# Binder design against a C2 domain-containing protein from Linnemannia

Target, the C2 domain-containing protein: MLHLHTDSVLEVTVHSAHGLEKVERLGQNDPYVRLSVDVDNDKQYKKFKTETKSNSADPSWEQSFDIREVEDKHTDLYVEVLDEDKGADAPIAYTAIPLNQVKEAHNHSLSARFDLYNKHGVAQGEISLTLRIVQPGQESSGRITYDGNFQKAVRRGSRSCS

Starting binder, an 80-residue minibinder: MARLSAERDDDATTFRFEDDDLSLTIRVTRSSRSRWVARVRDNAGRDLVFVVLAFKDDRGRAVAVFAYNSDYRLAFELVD

Folding the sequences together gives this model.
Amino acid sequence: MLHLHTDSVLEVTVHSAHGLEKVERLGQNDPYVRLSVDVDNDKQYKKFKTETKSNSADPSWEQSFDIREVEDKHTDLYVEVLDEDKGADAPIAYTAIPLNQVKEAHNHSLSARFDLYNKHGVAQGEISLTLRIVQPGQESSGRITYDGNFQKAVRRGSRSCS
Amino acid sequence: MARLSAERDDDATTFRFEDDDLSLTIRVTRSSRSRWVARVRDNAGRDLVFVVLAFKDDRGRAVAVFAYNSDYRLAFELVD
Repeated sequence: MLHLHTDSVLEVTVHSAHGLEKVERLGQNDPYVRLSVDVDNDKQYKKFKTETKSNSADPSWEQSFDIREVEDKHTDLYVEVLDEDKGADAPIAYTAIPLNQVKEAHNHSLSARFDLYNKHGVAQGEISLTLRIVQPGQESSGRITYDGNFQKAVRRGSRSCS
Repeated sequence: MARLSAERDDDATTFRFEDDDLSLTIRVTRSSRSRWVARVRDNAGRDLVFVVLAFKDDRGRAVAVFAYNSDYRLAFELVD
């Protein structure tokens, strides 16, 4: 089992999203993505966010981030898609990706399309990400690496109750 | 075997989820943030983290909660 150290890095590339729920009354969303493994505060969400793609239902960002000091206590990468607005940004969709899935992947690198969920827990749209864990002594990569194919990631045991 | 319920009093709205693996209670007051973290131990002794999102009406009372992590996506909606 791969163990993370204080100098381990989670490299995340945010490729694109598709099928996003429309939250704007007029026009399309202005979506951006923000990321965190440390959800007790908002520091990572402020640091690891994409640019906004104006008026887009199927945005493409192709932005990479190095989330440092990722440790075994961090179980999930939390991913949020928001619509940028003048007043307050509106959430579009959410997902969380288990870091164990990345740890167990070939070369600790996983490229997939992940289901996004709205606030009702209903799957609505997908986000394409590449995740890679870099261990001590490895150089981090700024390049996008696709490890075979893009497939929809499905988490067994997920529940939506109403 | 999942059970969801909600109850509201003057101070708070309380949402409950229970299945064979987990018992989770989420209490939302007018002063609660719209987003916070809940930590709970499941019936197998695992420590779980949830991101909790509260959606409030114009009077500041919770009308919906979405609590999630990679294993759970719990949506509560209180219909008046």

All structures and binding effects described here are computed; they are plausible, but nothing has been measured.

## V37R with V49I

The first design makes two replacements in neighboring strands of the binder, V37R and V49I, and together they are predicted to impair binding. In the starting design, V37 packs against the target's V39, while V49 only grazes V39 and Y78. The new R37 finds partners: it forms salt bridges with the target's D38 and D40, and its backbone hydrogen-bonds to D40. I49 gains a backbone hydrogen bond to Y78. Elsewhere, though, binder R39 loses its salt bridge with D40, and R35 loses its hydrogen bond to Y45. One likely reading is that the added arginine competes with R39 for the same acid instead of adding a new attraction. The two edits are not separated, and the starting design stays the best so far.

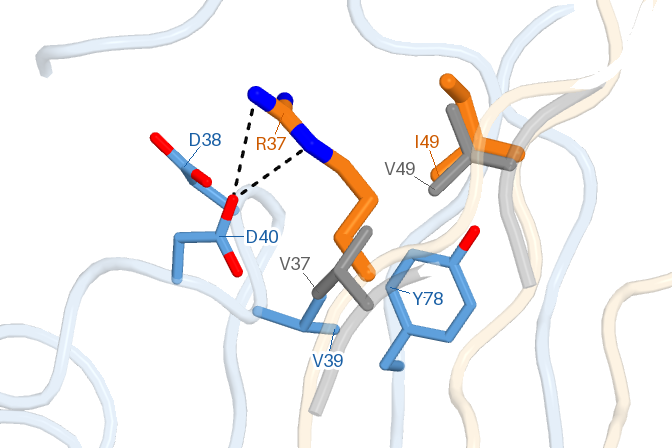
Close-up of V37R and V49I on the binder, with the old side chains in gray, the new ones in orange and the target's D38, V39, D40 and Y78 in blue. In every panel, a dashed line is a polar contact in that particular model; the discussion ignores those that don't recur across predictions.

## F55L with Y68F

The next design replaces two aromatic residues, F55L in strand 5 and Y68F in strand 6, and it scores far below the starting design. F55 packs against the target's K119. Y68 does more: it packs against Y78, Y94, T95 and A96 and hydrogen-bonds to E80. The model places neither new side chain with confidence, so there are no new contacts to compare. Phenylalanine keeps the ring of Y68 but lacks the hydroxyl, so it cannot make a side-chain hydrogen bond to E80, which may be part of the loss. The share owed to F55L is unknown. Neither edit is kept.

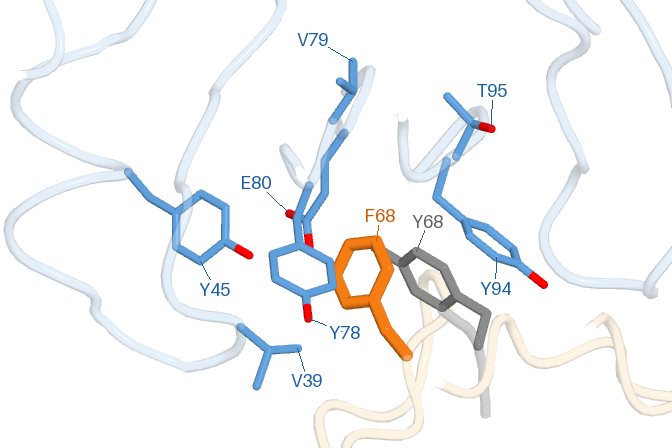
Close-up of Y68F on the binder, with the target's V39, Y45, Y78, V79, E80, Y94 and T95.

## D71L

A single replacement follows in the loop before strand 7: D71L, predicted to be very harmful. D71 makes only slight contact with the target's R155, and L71 has no reliable predicted placement. The contact looks minor, but the setting is strongly basic, with R155, R156 and R159 close together in the target's sequence. Leucine removes a negative charge that probably suits this region. The starting design remains the reference.

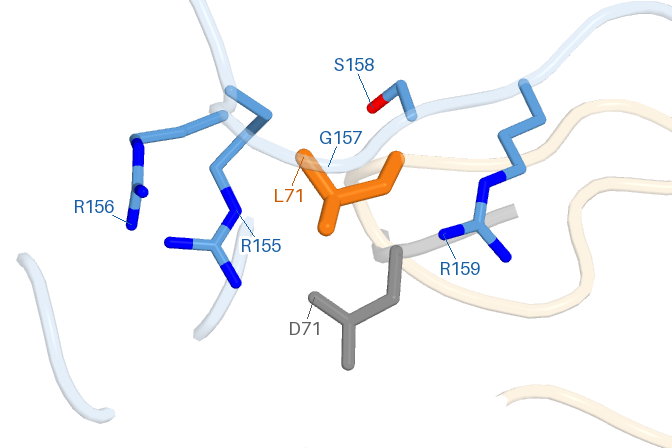
Close-up of D71L, laid onto the earlier design's pose, with the target's R155, R156, G157, S158 and R159.

## V37I with L74M

Here V37I, in strand 4, is paired with L74M, in strand 7, and the pair is predicted to bind worse than the best design so far. I37 still packs against the target's V39, just as valine did. L74 had only a faint contact with R159, and M74 has no lasting one. The binder also shifts on the target: L53 now reaches E80 and F55 reaches P91, but V51 loses its packing on V39. The extra bulk of isoleucine may disturb a close fit, though the contacts do not settle it, and L74M could share the blame. Both edits are dropped.

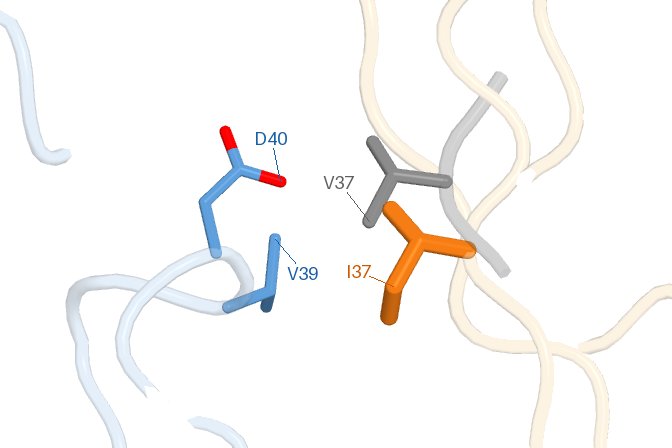
Close-up of V37I on the binder, with the target's V39 and D40.

## V49E

V49E puts an acid into strand 5, and the design scores far below the best so far. V49 sits at the edge of the contact, lightly touching the target's V39 and Y78. With glutamate there, the model finds no dependable arrangement. A charged side chain is a poor match for a position beside a valine, which probably explains much of the drop. Valine stays at 49.

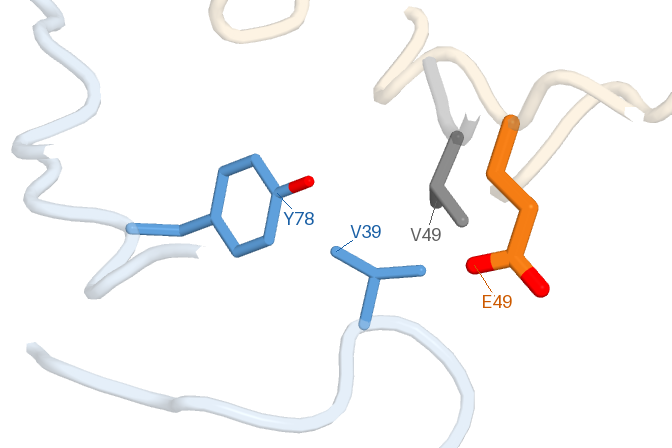
Close-up of V49E on the binder, with the target's V39 and Y78.

## V37F with E77S

This design combines V37F in strand 4 with E77S in strand 7, and the combination is predicted to impair binding severely. V37 packs on the target's V39, and E77 makes slight contact with H120. Neither replacement can be placed confidently. Phenylalanine is still hydrophobic, so greasiness alone does not seem to be enough at 37; its much larger size may be the problem. The loss of the acid at 77 may also matter, and this design cannot separate the two. The starting design is still the one to beat.

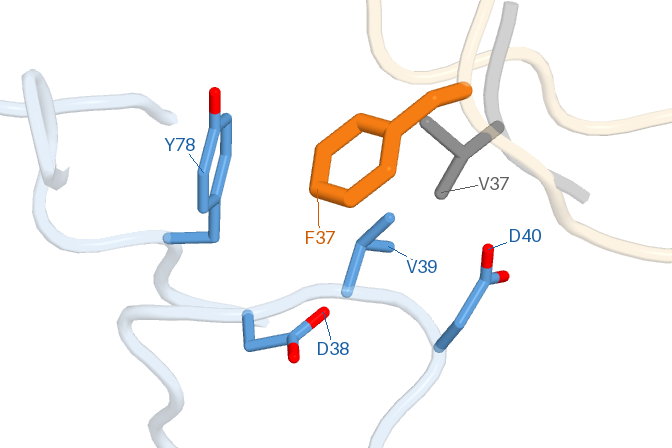
Close-up of V37F on the binder, with the target's D38, V39, D40 and Y78.

## R35L with F76A

Two strand residues change here, R35L and F76A, and the result is predicted to bind far worse. R35 is a busy residue: it forms a salt bridge with the target's E80, and it both packs on and hydrogen-bonds to Y45, despite lying near the like-charged R34. F76 has no lasting contact with the target. Neither new side chain has a trustworthy position. Leucine cannot form the salt bridge to E80, a likely part of the damage, but F76A may contribute too. R35 and F76 are retained.

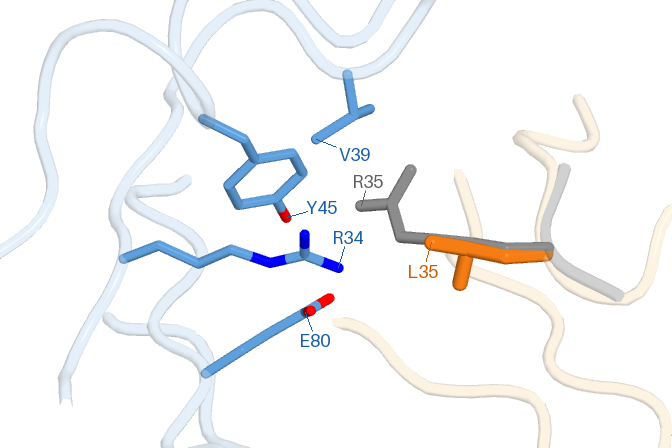
Close-up of R35L, laid onto the earlier design's pose, with the target's R34, V39, Y45 and E80.

## F17M with R73K

With F17M in strand 2 and R73K in strand 7, the design scores below the best so far. Residue 17 has no steady contact with the target before or after. R73, by contrast, packs on the target's Y117 and S158 and hydrogen-bonds to S158, whereas K73 merely brushes A96. The binder shifts, and F55 picks up packing on P91. Lysine keeps the positive charge, so charge alone apparently does not replace what arginine does here. F17M cannot be ruled out as a contributor, and neither edit is carried forward.

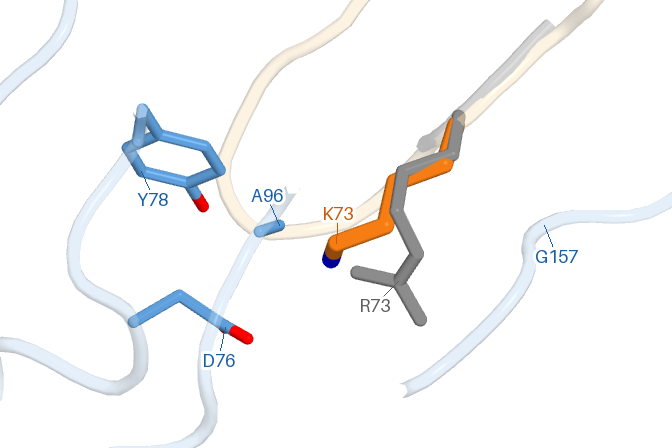
Close-up of R73K, with the old binder laid onto the new pose and the target's D76, Y78, A96 and G157.

## F66I

F66I, a lone replacement in strand 6, is predicted to improve binding and becomes the best design so far. F66 packs on the target's Y94, K119 and G121; I66 keeps Y94 and K119 but gives up G121. Other parts of the interface change as well. Binder R33 gains a salt bridge with D42, R35 trades its hydrogen bond to Y45 for one to S36, and L53 now packs on E80, while A75 loses its contact with H120. The smaller isoleucine stays hydrophobic, and it may let the surrounding residues settle more favorably. I66 is present in every design from here on.

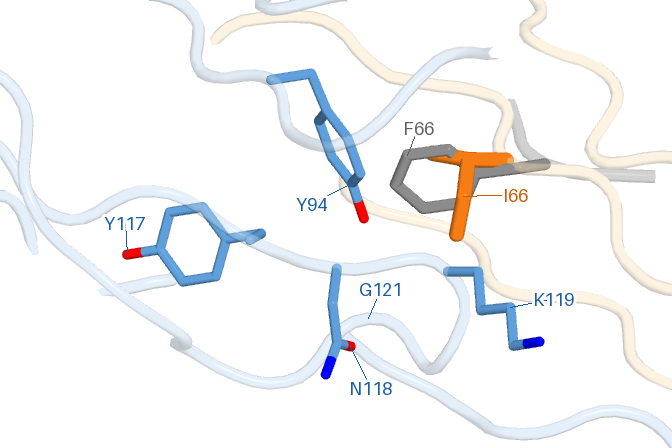
Close-up of F66I on the binder, with the target's Y94, Y117, N118, K119 and G121.

## F55W

On the I66 background, F55W enlarges an aromatic residue in strand 5, and the outcome is level with the best design so far. F55 now packs on the target's P91, Y94 and K119. W55 keeps all three contacts and adds a side-chain hydrogen bond to the backbone of P91, while the binder shifts a little. Tryptophan is both aromatic and able to hydrogen-bond, so it suits this spot, yet the extra bond brings no predicted gain by itself. The design with F55 remains the reference.

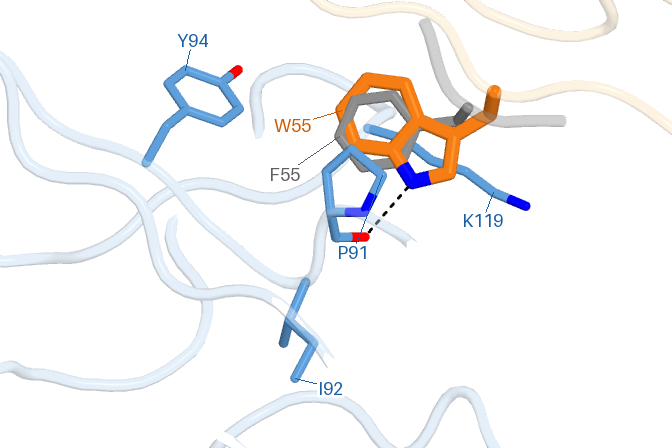
Close-up of F55W on the binder, with the target's P91, I92, Y94 and K119.

## L78S

L78S, in the loop near the binder's C-terminal end, is predicted to be harmless, with no real change either way. L78 makes only a glancing contact with the target's C161, and S78 makes no lasting one. Elsewhere, R35 gains packing on E80. So little rests on this side chain that trading a hydrophobic residue for a small polar one probably costs little. L78 is kept.

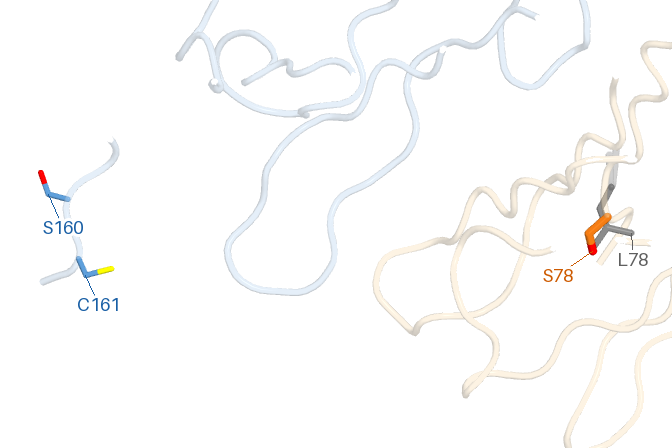
Close-up of L78S on the binder, with the target's S160 and C161.

## F55W with D58A

F55W returns, now joined by D58A in a loop, and this pair scores above the best design so far. W55 again hydrogen-bonds through its side chain to the backbone of P91 and packs on P91 and K119, though no longer on Y94. Residue 58 has no steady contact with the target as aspartate or as alanine. A75 regains its packing on H120. Since F55W alone made no difference, the gain appears only with D58A present, but D58A was not tried alone, and the contacts do not explain its role. W55 and A58 join I66 in the new best design.

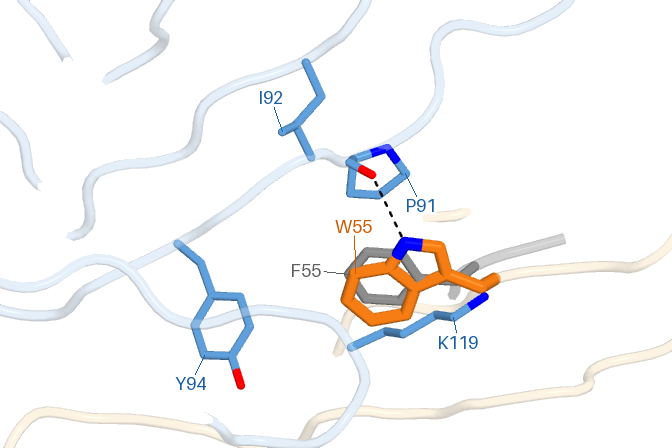
Close-up of F55W on the binder, with the target's P91, I92, Y94 and K119.

## R73I

R73I returns to strand 7 and is predicted to be very harmful. In the current best design, R73 packs on the target's Y94, Y117 and G121, and its side chain hydrogen-bonds to the backbone of G121. I73 has no confident placement. Isoleucine can offer hydrophobic contact but no side-chain hydrogen bond, which probably accounts for part of the loss. R73 stays.

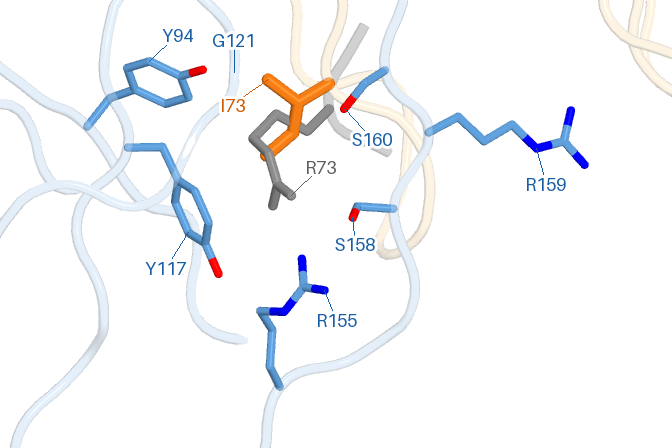
Close-up of R73I, laid onto the earlier design's pose, with the target's Y94, Y117, G121, R155, S158, R159 and S160.

## D71L again

The same replacement, D71L, is now tried with W55, A58 and I66 in place, and once more the design scores far below its reference. D71 lightly touches the target's R156, G157 and S158, and the leucine again lacks a reliable position. The repeat matters: losing this acid is predicted to be costly on both backgrounds, which fits a role for its negative charge near the target's arginines. D71 is retained.

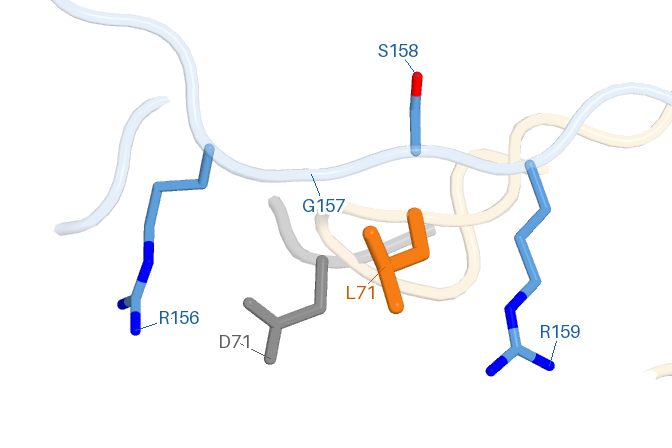
Close-up of D71L, laid onto the earlier design's pose, with the target's R156, G157, S158 and R159.

## V51G

V51G strips the side chain from a strand 5 residue and is predicted to impair binding. V51 packs on the target's Y78, while G51 only skims V39 and Y78. The pose shifts; V49 gains a backbone hydrogen bond to Y78, but R35 loses its hydrogen bond to S36. With no side chain, glycine offers little hydrophobic surface to Y78, a likely reason for the decline. V51 is kept.

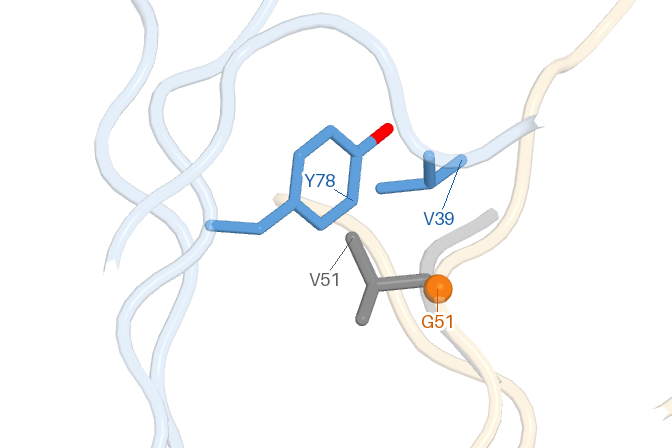
Close-up of V51G, with the old binder laid onto the new pose and the target's V39 and Y78.

## V51G with A75P

V51G is tried again, this time with A75P in strand 7, and the pair is predicted to bind far worse than the best design so far. G51 again makes only marginal contact with V39 and Y78. P75 still packs on the target's H120, as alanine did. The losses lie elsewhere: R35 loses S36, V37 loses V39, and R39 loses its salt bridge with D40. V51G alone did less harm, so A75P seems to add its own, at least beside G51. Proline fits poorly into strands, which may be why. Neither edit is kept.

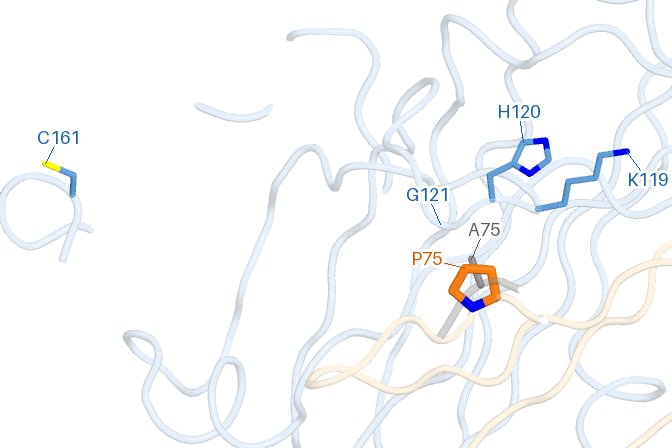
Close-up of A75P on the binder, with the target's K119, H120, G121 and C161.

## The best design

The best design overall carries F55W, D58A and F66I, and it is predicted to bind far better than the starting design.

Final binder: MARLSAERDDDATTFRFEDDDLSLTIRVTRSSRSRWVARVRDNAGRDLVFVVLAWKDARGRAVAVIAYNSDYRLAFELVD

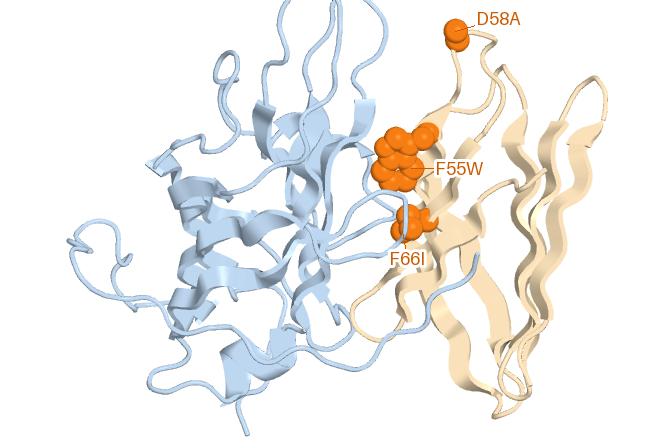
The whole final complex, with the target in pale blue, the binder in pale orange and the side chains that differ from the start shown as orange spheres.

## What this target wants from a binder

The predictions favor a hydrophobic center framed by well-placed charges. At 37, beside the target's V39, they favor valine: arginine, isoleucine and phenylalanine all came out worse, though each arrived with a second edit. At 51, valine is favored over glycine, which gives up packing on Y78. At 49, glutamate is to be avoided; isoleucine was tried only alongside V37R, so its own effect is open.

Position 66 favors isoleucine over phenylalanine next to Y94. Position 55 accepts phenylalanine or tryptophan near P91 and K119, and tryptophan belongs to the best design only together with D58A. Y68 packs among Y78, Y94, T95 and A96 and hydrogen-bonds to E80, so keeping tyrosine is the safer choice, although Y68F was never tested alone.

Charge needs the right side chain in the right place. R73 should stay arginine: isoleucine alone was very harmful, and lysine, paired with F17M, was also worse. R35, which faces E80 and Y45, is best left alone, with the caution that R35L came with F76A. An acid at 71 is strongly favored near the target's arginines, since leucine failed there on two backgrounds. R39 pairs with D40 and S70 hydrogen-bonds to D76; neither was varied, so their value is inferred from contacts alone.

At the edge, residue 78 tolerates serine, while proline at 75 is best avoided. The overall lesson is to keep the small hydrophobic residues small, keep the charges that have partners, and be wary of adding charge or bulk where the fit already looks close.